User: Which surface of Chlamydia felis triosephosphate isomerase does this nanobody cover?

Target: MERKSYVFGNWKMHKTAEEAKDFLSVFCPFVKEISPASIVGIAPSFTTLSACCESIKKMDSSIWLGAQNVHQDSSGAFTGEVSLPMLQEFHVNFVLLGHSECRHIFHEEDSTIALKVGAAARSGVVPVLCIGETLETRESGTTKDVLSNQLILGLAQLPETASVIIAYEPVWAIGTGKVASTADVQEVHAFCREVLSRIFSKEKSETISILYGGSVKADNAEGFARCPDVDGLLVGGASLDPQVFANVVGNFNL

Starting nanobody: EVQLVESGGGLVQPGRSLTLSCAASGFTVSRRYSGWYRQAPGKQRELVAAIRGDLDAPADSVKGRFTISRDNAKNSIYLQMNSLRPEDTALYYCALEERSSGVNPLVVYFYWGQGTQVTVSS

Predicted complex (target, then binder):
Amino acid sequence: MERKSYVFGNWKMHKTAEEAKDFLSVFCPFVKEISPASIVGIAPSFTTLSACCESIKKMDSSIWLGAQNVHQDSSGAFTGEVSLPMLQEFHVNFVLLGHSECRHIFHEEDSTIALKVGAAARSGVVPVLCIGETLETRESGTTKDVLSNQLILGLAQLPETASVIIAYEPVWAIGTGKVASTADVQEVHAFCREVLSRIFSKEKSETISILYGGSVKADNAEGFARCPDVDGLLVGGASLDPQVFANVVGNFNL
Amino acid sequence: EVQLVESGGGLVQPGRSLTLSCAASGFTVSRRYSGWYRQAPGKQRELVAAIRGDLDAPADSVKGRFTISRDNAKNSIYLQMNSLRPEDTALYYCALEERSSGVNPLVVYFYWGQGTQVTVSS
């Protein structure tokens, strides 16, 4: 397998520190038992990062810790924001950037997302650039144009030598119960890889993992694992229960 | 010595069009990351449109109205701005990716022009 495989859980605005400790007390042993080829990670809320970091360390787990966003500056008069030095104190491995909720509810634009991607890369925290089309975009037949734009603009600050993960999340499939077919997902993932080859090179594009983040469940995870250009999953609601998420991890890694 | 010279700015009425140009000297624009940025008074500099490799993209705020292009023979980058609005009023800069940097390999460095002013008002 040429590319690294990832299964990340995005907890969004769920779980207190105590709930996170309880989750990890069950989930970490499950992941050890599965012994997956994929790198498994979670992205809890900012207030829960410390507890997760301590639990992962205490249990000697290989699970990656991620953040749900970050500010591009290392410090400053940005009330409510969190910087990369703050995340690095908790040994954060990755950061989700440009998630559909950040784009569409909180109005983050590609230019700001690009700055965050660059800042993460400079700090050694792996940027996970989230892209995805709205239902309106898909119905108008402009999906490829939108995804191409998000990749071009979002990667503007990424050096050729830096690592990045792409997460494709069709907005119409997030939290709706609608699931794109594996053929459709593979087609979109292959297109995104083509765009990456034109932005960078064919060689570089083959090293970049592209995760799928629609409505992923245990019973559809295996199908996505068979797609040549699906290098992992970004899981939402199904990541909130340790047994359910462990089943997703296991079924993606059969 | 690398120089970038923007031109084509000016005062225009809403709904009109302008073409900005950026002439580069000292190295080629071919296949390099190139972009147009703008800065309105009191605001941060923001990306308007970019070319990377052989692909181009406008920022969401100008999609459908602005188009970036590159002419390798003239070593120049262009920004076609249609259906201009008062909120497009800004100083417009072109940027080109520096081919090599001796400072920090994890940072993308750019050459910048001095900017050309676009003012949209009735």

Expert: It covers a largely hydrophobic patch formed by the target helices bearing Ile152 and Arg198, along with the loop around Ala156. Numbering is sequential along each chain, not by an antibody scheme. All structures and binding outcomes here are computational estimates, and none has been measured.

User: What does changing the nanobody's arginine 31 to threonine do?

Expert: Predicted binding is improved, and this design becomes the baseline. Arg31 in CDR1 only grazes target Arg198, and Thr31 has no lasting contact. Removing a positive charge near that arginine may help, and binder Arg52 gains a salt bridge to target Glu160.

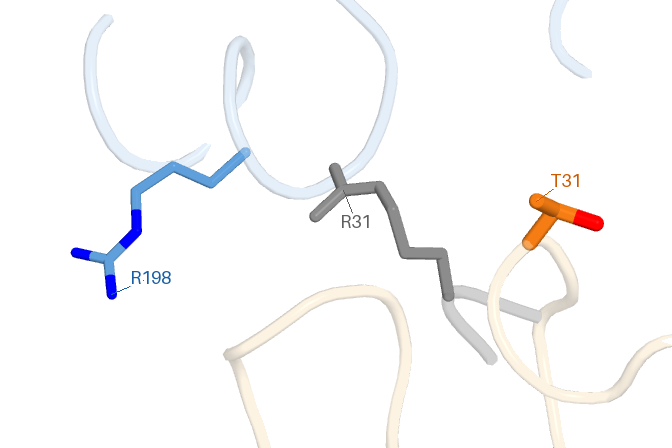
Arginine 31 to threonine near target Arg198, with the old side chain gray, the new orange and the target blue. Throughout, dashed lines are the polar contacts of just the one model drawn; only those that persist from model to model count as bonds in the text.

User: And alanine 57 to glycine?

Expert: It is predicted to bind far worse. Ala57 in CDR2 rests against target Asn149, Ile152 and Leu153, whereas the glycine design has no reliable pose. Both the lost methyl group and a looser backbone could contribute.

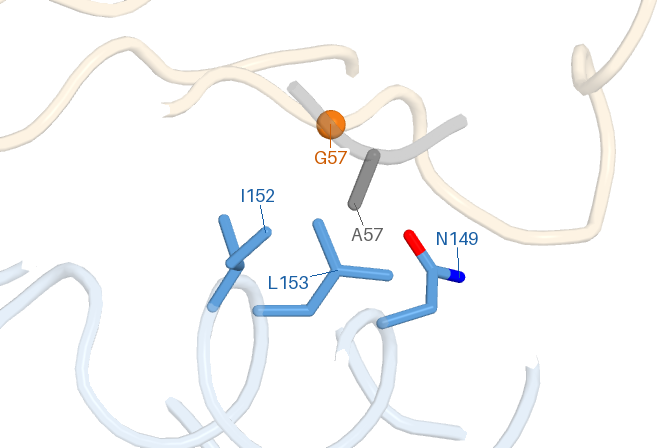
Alanine 57 to glycine beside target Asn149, Ile152 and Leu153.

User: What about tyrosine 33 to phenylalanine together with alanine 57 to glycine?

Expert: The pair is computed to be unfavorable. In CDR1, Phe33 still meets target Ala156 but loses tyrosine's packing and backbone hydrogen bond with target Ile152. Gly57 only brushes alanine's former partners.

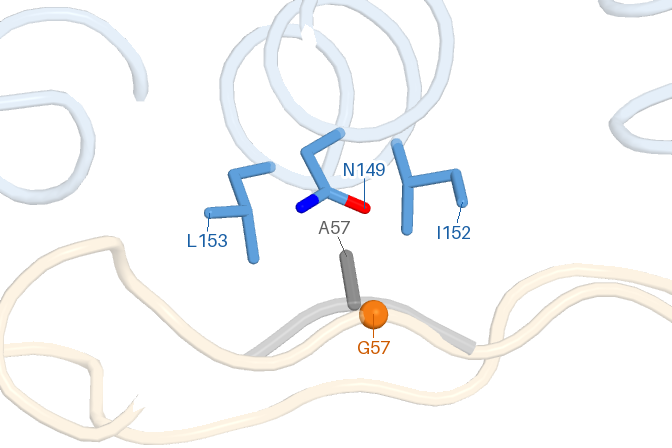
Alanine 57 to glycine in the paired design, with target Asn149, Ile152 and Leu153.

User: Leucine 55 to glutamate?

Expert: Predicted binding is greatly reduced. Leu55 in CDR2 lies against target Ile152 and Arg198, and with glutamate the nanobody cannot be placed confidently. Despite the nearby arginine, this spot seems to prefer a nonpolar group.

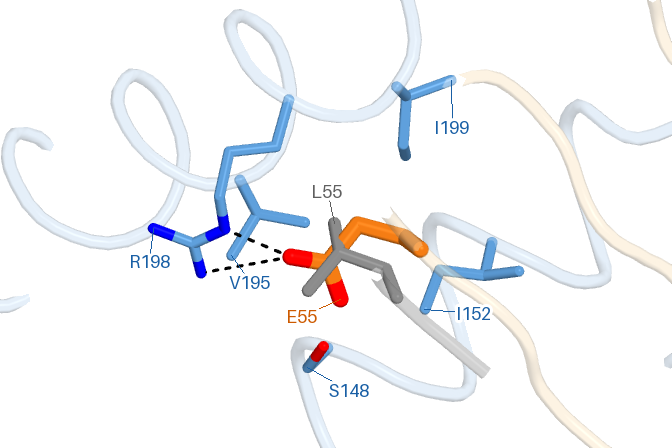
Leucine 55 to glutamate among target Ile152, Val195 and Arg198.

User: How does aspartate 54 to serine fare?

Expert: This replacement is predicted to impair binding. The CDR2 salt bridge to target Arg198 becomes a hydrogen bond, and binder Arg52 loses its bridge to target Glu160. Charge pairing probably matters at position 54.

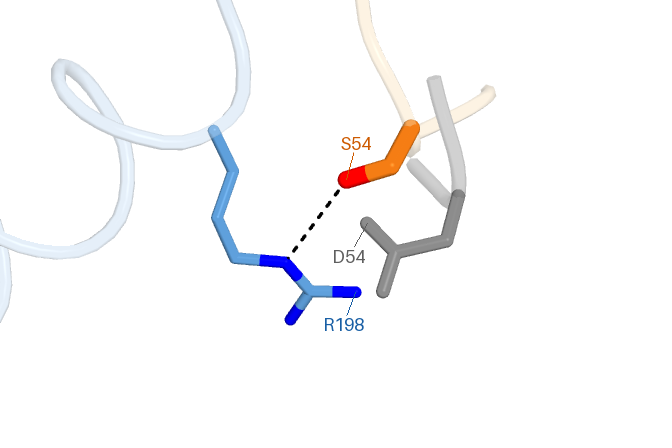
Aspartate 54 to serine beside target Arg198.

User: Arginine 52 to phenylalanine, plus leucine 55 to glutamate?

Expert: Together they are computed to be strongly unfavorable. Arg52 in CDR2 pairs with target Glu160, hydrogen-bonds to the Ile199 backbone and leans on Ile199 and Phe200. Phenylalanine cannot supply those polar contacts, and no dependable pose emerges, though Glu55 alone already has that effect.

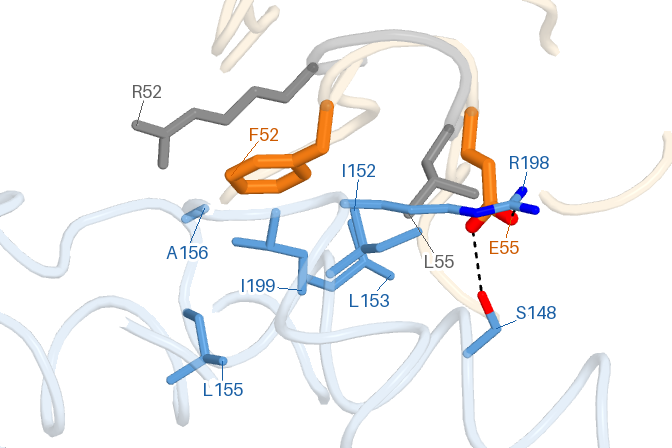
Arginine 52 to phenylalanine and leucine 55 to glutamate, near target Ile152, Arg198 and Ile199.

User: What about alanine 57 to threonine?

Expert: The design is predicted to bind much worse, with no trustworthy pose. Since glycine also does poorly, the space against target Asn149, Ile152 and Leu153 appears to suit a methyl group but not a larger, polar branch.

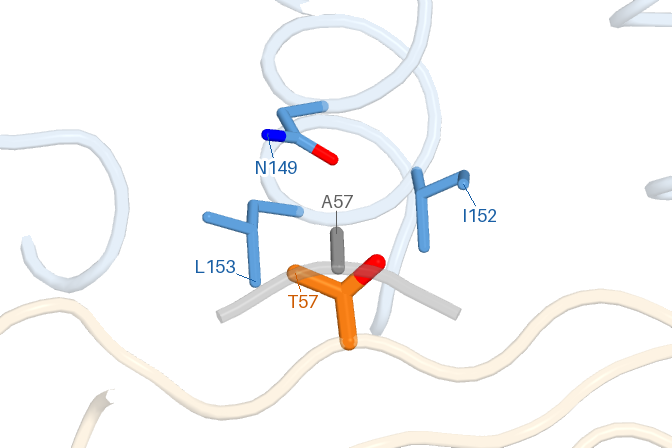
Alanine 57 to threonine against target Asn149, Ile152 and Leu153.

User: Aspartate 56 to threonine?

Expert: Predicted binding is essentially unchanged, so the baseline keeps Asp56. Either residue at this CDR2 position only skims target Asn149 and Ile152, which may explain the tolerance.

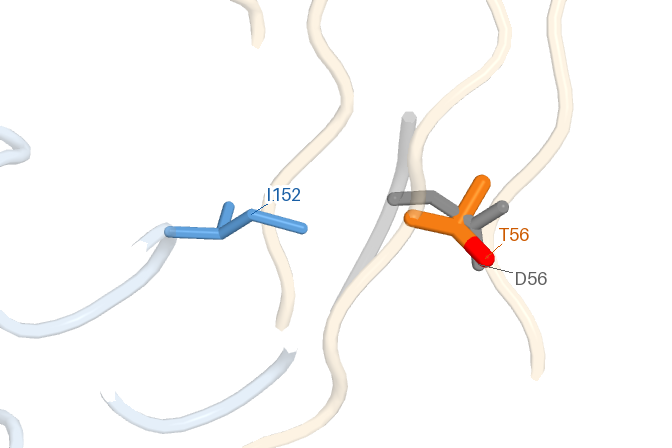
Aspartate 56 to threonine near target Ile152.

User: And leucine 55 to tryptophan?

Expert: It is predicted to impair binding severely. Leucine's fit against target Ile152 and Arg198 gives way to an uncertain pose. Being hydrophobic seems insufficient here, as the indole ring is probably too bulky.

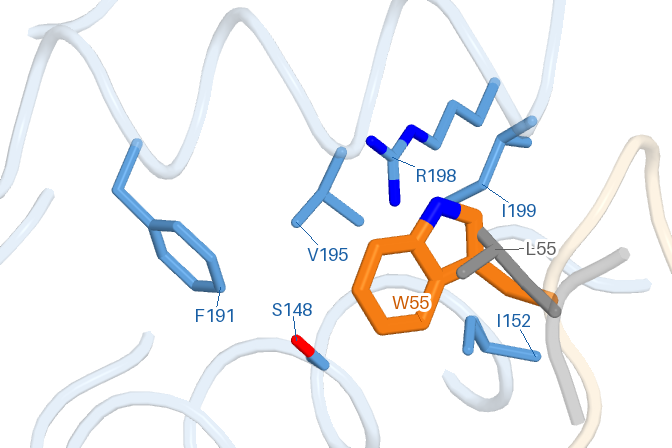
Leucine 55 to tryptophan among target Ile152, Phe191, Val195 and Arg198.

User: Alanine 50 to valine with alanine 59 to leucine?

Expert: Predicted binding is reduced. Both CDR2 alanines lightly touch target Leu153, and Ala50 also Ile152. The larger pair yields no reliable placement, perhaps through crowding, but neither replacement can be singled out.

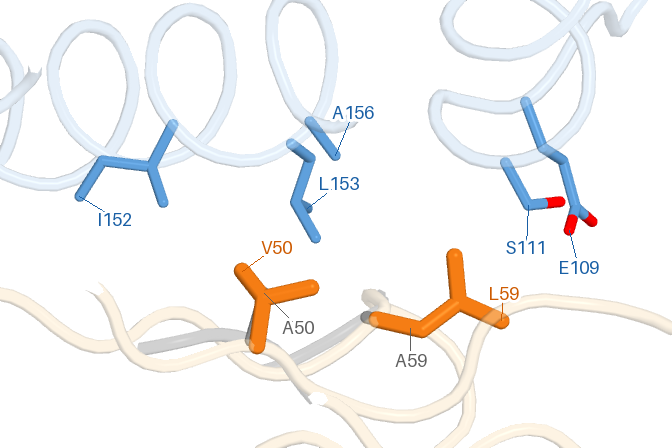
Alanine 50 to valine and alanine 59 to leucine, near target Ser111, Ile152 and Leu153.

User: Tyrosine 33 to phenylalanine with serine 34 to methionine?

Expert: This design is predicted to bind worse. Phe33 meets target Ile199 instead of Ile152 and Ala156, while neighboring position 34 has no stable contact either way. Binder Arg52 loses target Glu160 and Ile199, although binder Asp60 and Arg99 gain hydrogen bonds to the target backbone. The interface seems to shift.

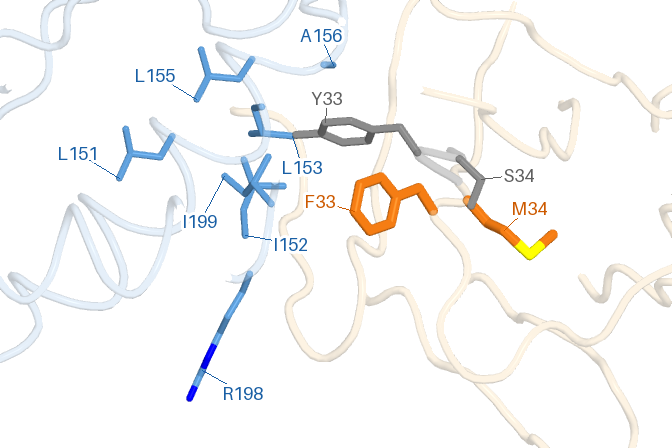
Tyrosine 33 to phenylalanine and serine 34 to methionine, near target Ile152, Ala156 and Ile199.

User: Phenylalanine 110 to isoleucine?

Expert: That is computed to be unfavorable. Phe110 in CDR3 lies against target Gln157, and isoleucine leaves the pose in doubt. A flat ring may cover this loop better than a branched chain.

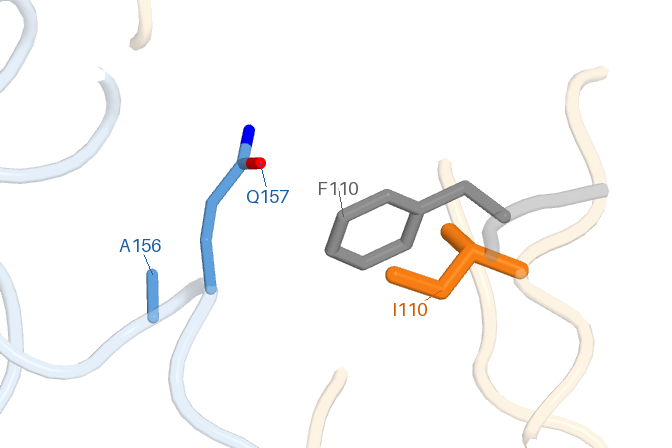
Phenylalanine 110 to isoleucine, laid onto the earlier pose beside target Ala156 and Gln157.

User: What about tyrosine 33 to phenylalanine alone?

Expert: Predicted binding is greatly improved, making this the baseline, with Thr31 retained. The ring keeps target Ala156 but loses Ile152, hydrogen bond included. Binder Leu47 gains a backbone hydrogen bond to target Ser111, while binder Arg52 loses its bridge to target Glu160. Dropping the hydroxyl may let the nanobody settle better on this nonpolar patch. The earlier paired losses therefore point to Gly57 and Met34, at least alongside Phe33.

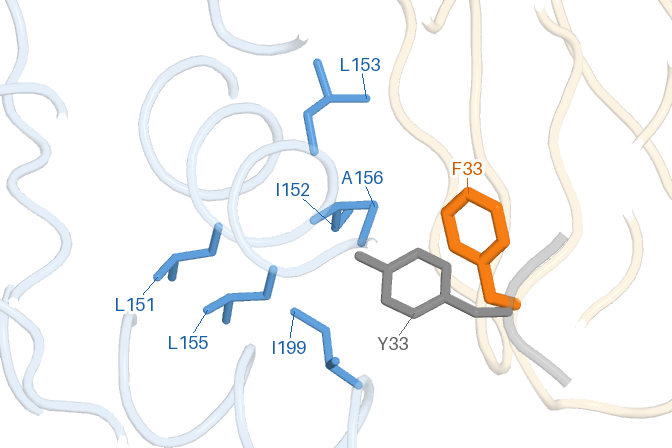
Tyrosine 33 to phenylalanine beside target Ile152, Leu155 and Ala156.

User: Arginine 52 to aspartate with leucine 106 to valine?

Expert: The combination is predicted to bind far worse. In the baseline, Arg52 rests on target Ile199 and Phe200, and CDR3's Leu106 on target Ala162. The new design has no credible pose. A short acid plausibly suits that hydrophobic surface poorly, but the two effects are not separated.

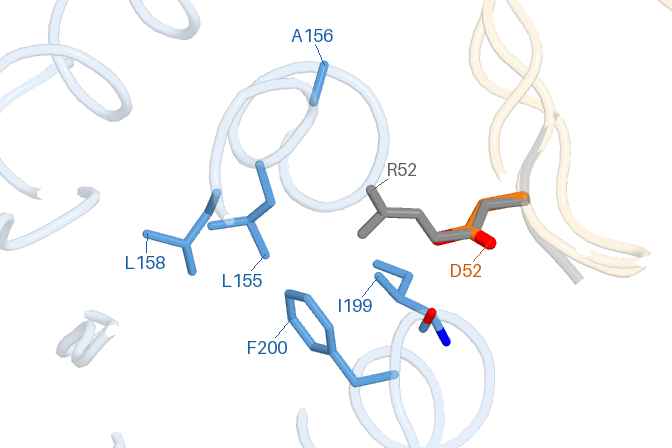
Arginine 52 to aspartate, laid onto the earlier pose near target Ile199 and Phe200.

User: Glycine 53 to asparagine?

Expert: It is computed to be about neutral, so Gly53 stays. Asparagine turns a glancing CDR2 contact with target Arg198 into a hydrogen bond to its backbone, which may merely replace a bond to water.

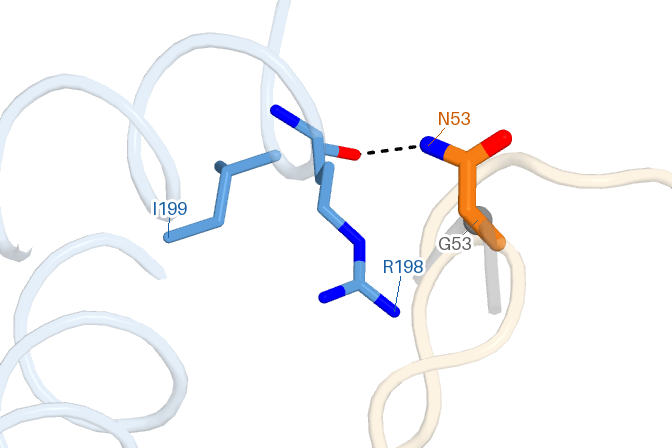
Glycine 53 to asparagine beside target Arg198 and Ile199.

User: Leucine 55 to glutamate with proline 105 to histidine?

Expert: Predicted binding is sharply reduced. In the baseline, Leu55 nestles against target Ile152, Val195 and Arg198, and the backbone of CDR3's Pro105 hydrogen-bonds to target Thr161. As in every Glu55 design, the pose is unreliable, so histidine's own effect is unknown.

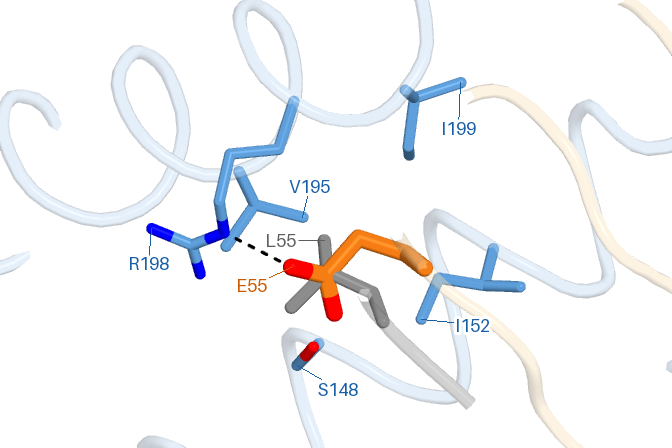
Leucine 55 to glutamate near target Ile152, Val195 and Arg198.

User: Proline 105 to tyrosine with valine 108 to glycine?

Expert: The pair is predicted to improve binding and joins the baseline. Tyr105 loses the bond to target Thr161. Gly108 gives up valine's packing against target Gln157, Leu158 and Pro159, only brushing Pro159 and Thr161. Elsewhere, binder Ser34 gains a hydrogen bond to the target Ala156 backbone, binder Tyr37 meets target Leu115 and Gln157, and binder Glu46 no longer sits near the like-charged target Glu109. Contacts from binder Phe33 to target Ala156 and binder Leu47 to target Ser111 are lost in this comparison. A reshaped CDR3 may reseat the nanobody, but neither replacement earns sole credit.

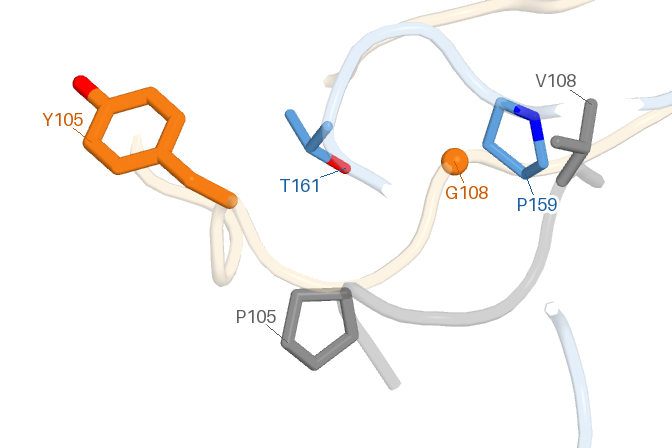
Proline 105 to tyrosine and valine 108 to glycine near target Pro159 and Thr161, with the old binder laid onto the new pose.

User: Which design is best overall?

Expert: The one carrying Thr31, Phe33, Tyr105 and Gly108. It is predicted to bind far better than the start, with a confidently modelled interface.

Its sequence: EVQLVESGGGLVQPGRSLTLSCAASGFTVSTRFSGWYRQAPGKQRELVAAIRGDLDAPADSVKGRFTISRDNAKNSIYLQMNSLRPEDTALYYCALEERSSGVNYLVGYFYWGQGTQVTVSS

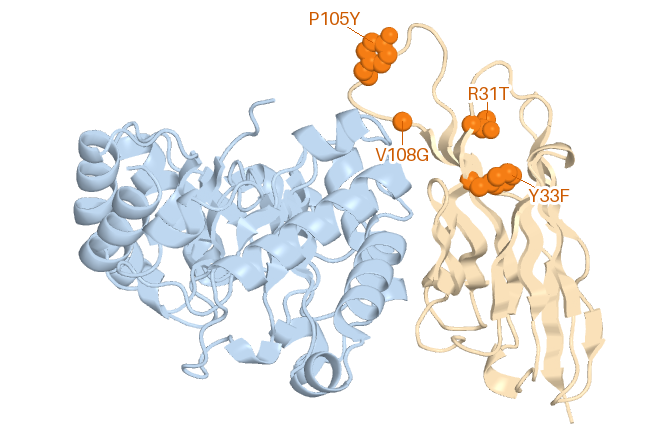
The final complex, with the target pale blue, the binder pale orange and side chains that differ from the start as orange spheres.

User: What does this target want from a binder?

Expert: The predictions favor a closely fitted CDR2: a medium aliphatic Leu55 against target Ile152 and Arg198, a small Ala57 against target Asn149, Ile152 and Leu153, and an acidic Asp54 paired with target Arg198. Binder Arg52 reaches the target loop backbone and Ile199, though its role is never isolated.

They also favor phenylalanine at binder positions 33 and 110, threonine over arginine at 31, and Tyr105 with Gly108 as a pair. Framework Tyr37, Gln44 and Leu47 extend the modelled interface to target Leu115, Phe78 and Ser111, respectively. The predictions argue against an acid or a bulky ring at binder position 55, shrinking or enlarging 57, removing the charge at 54, and methionine at 34 beside Phe33.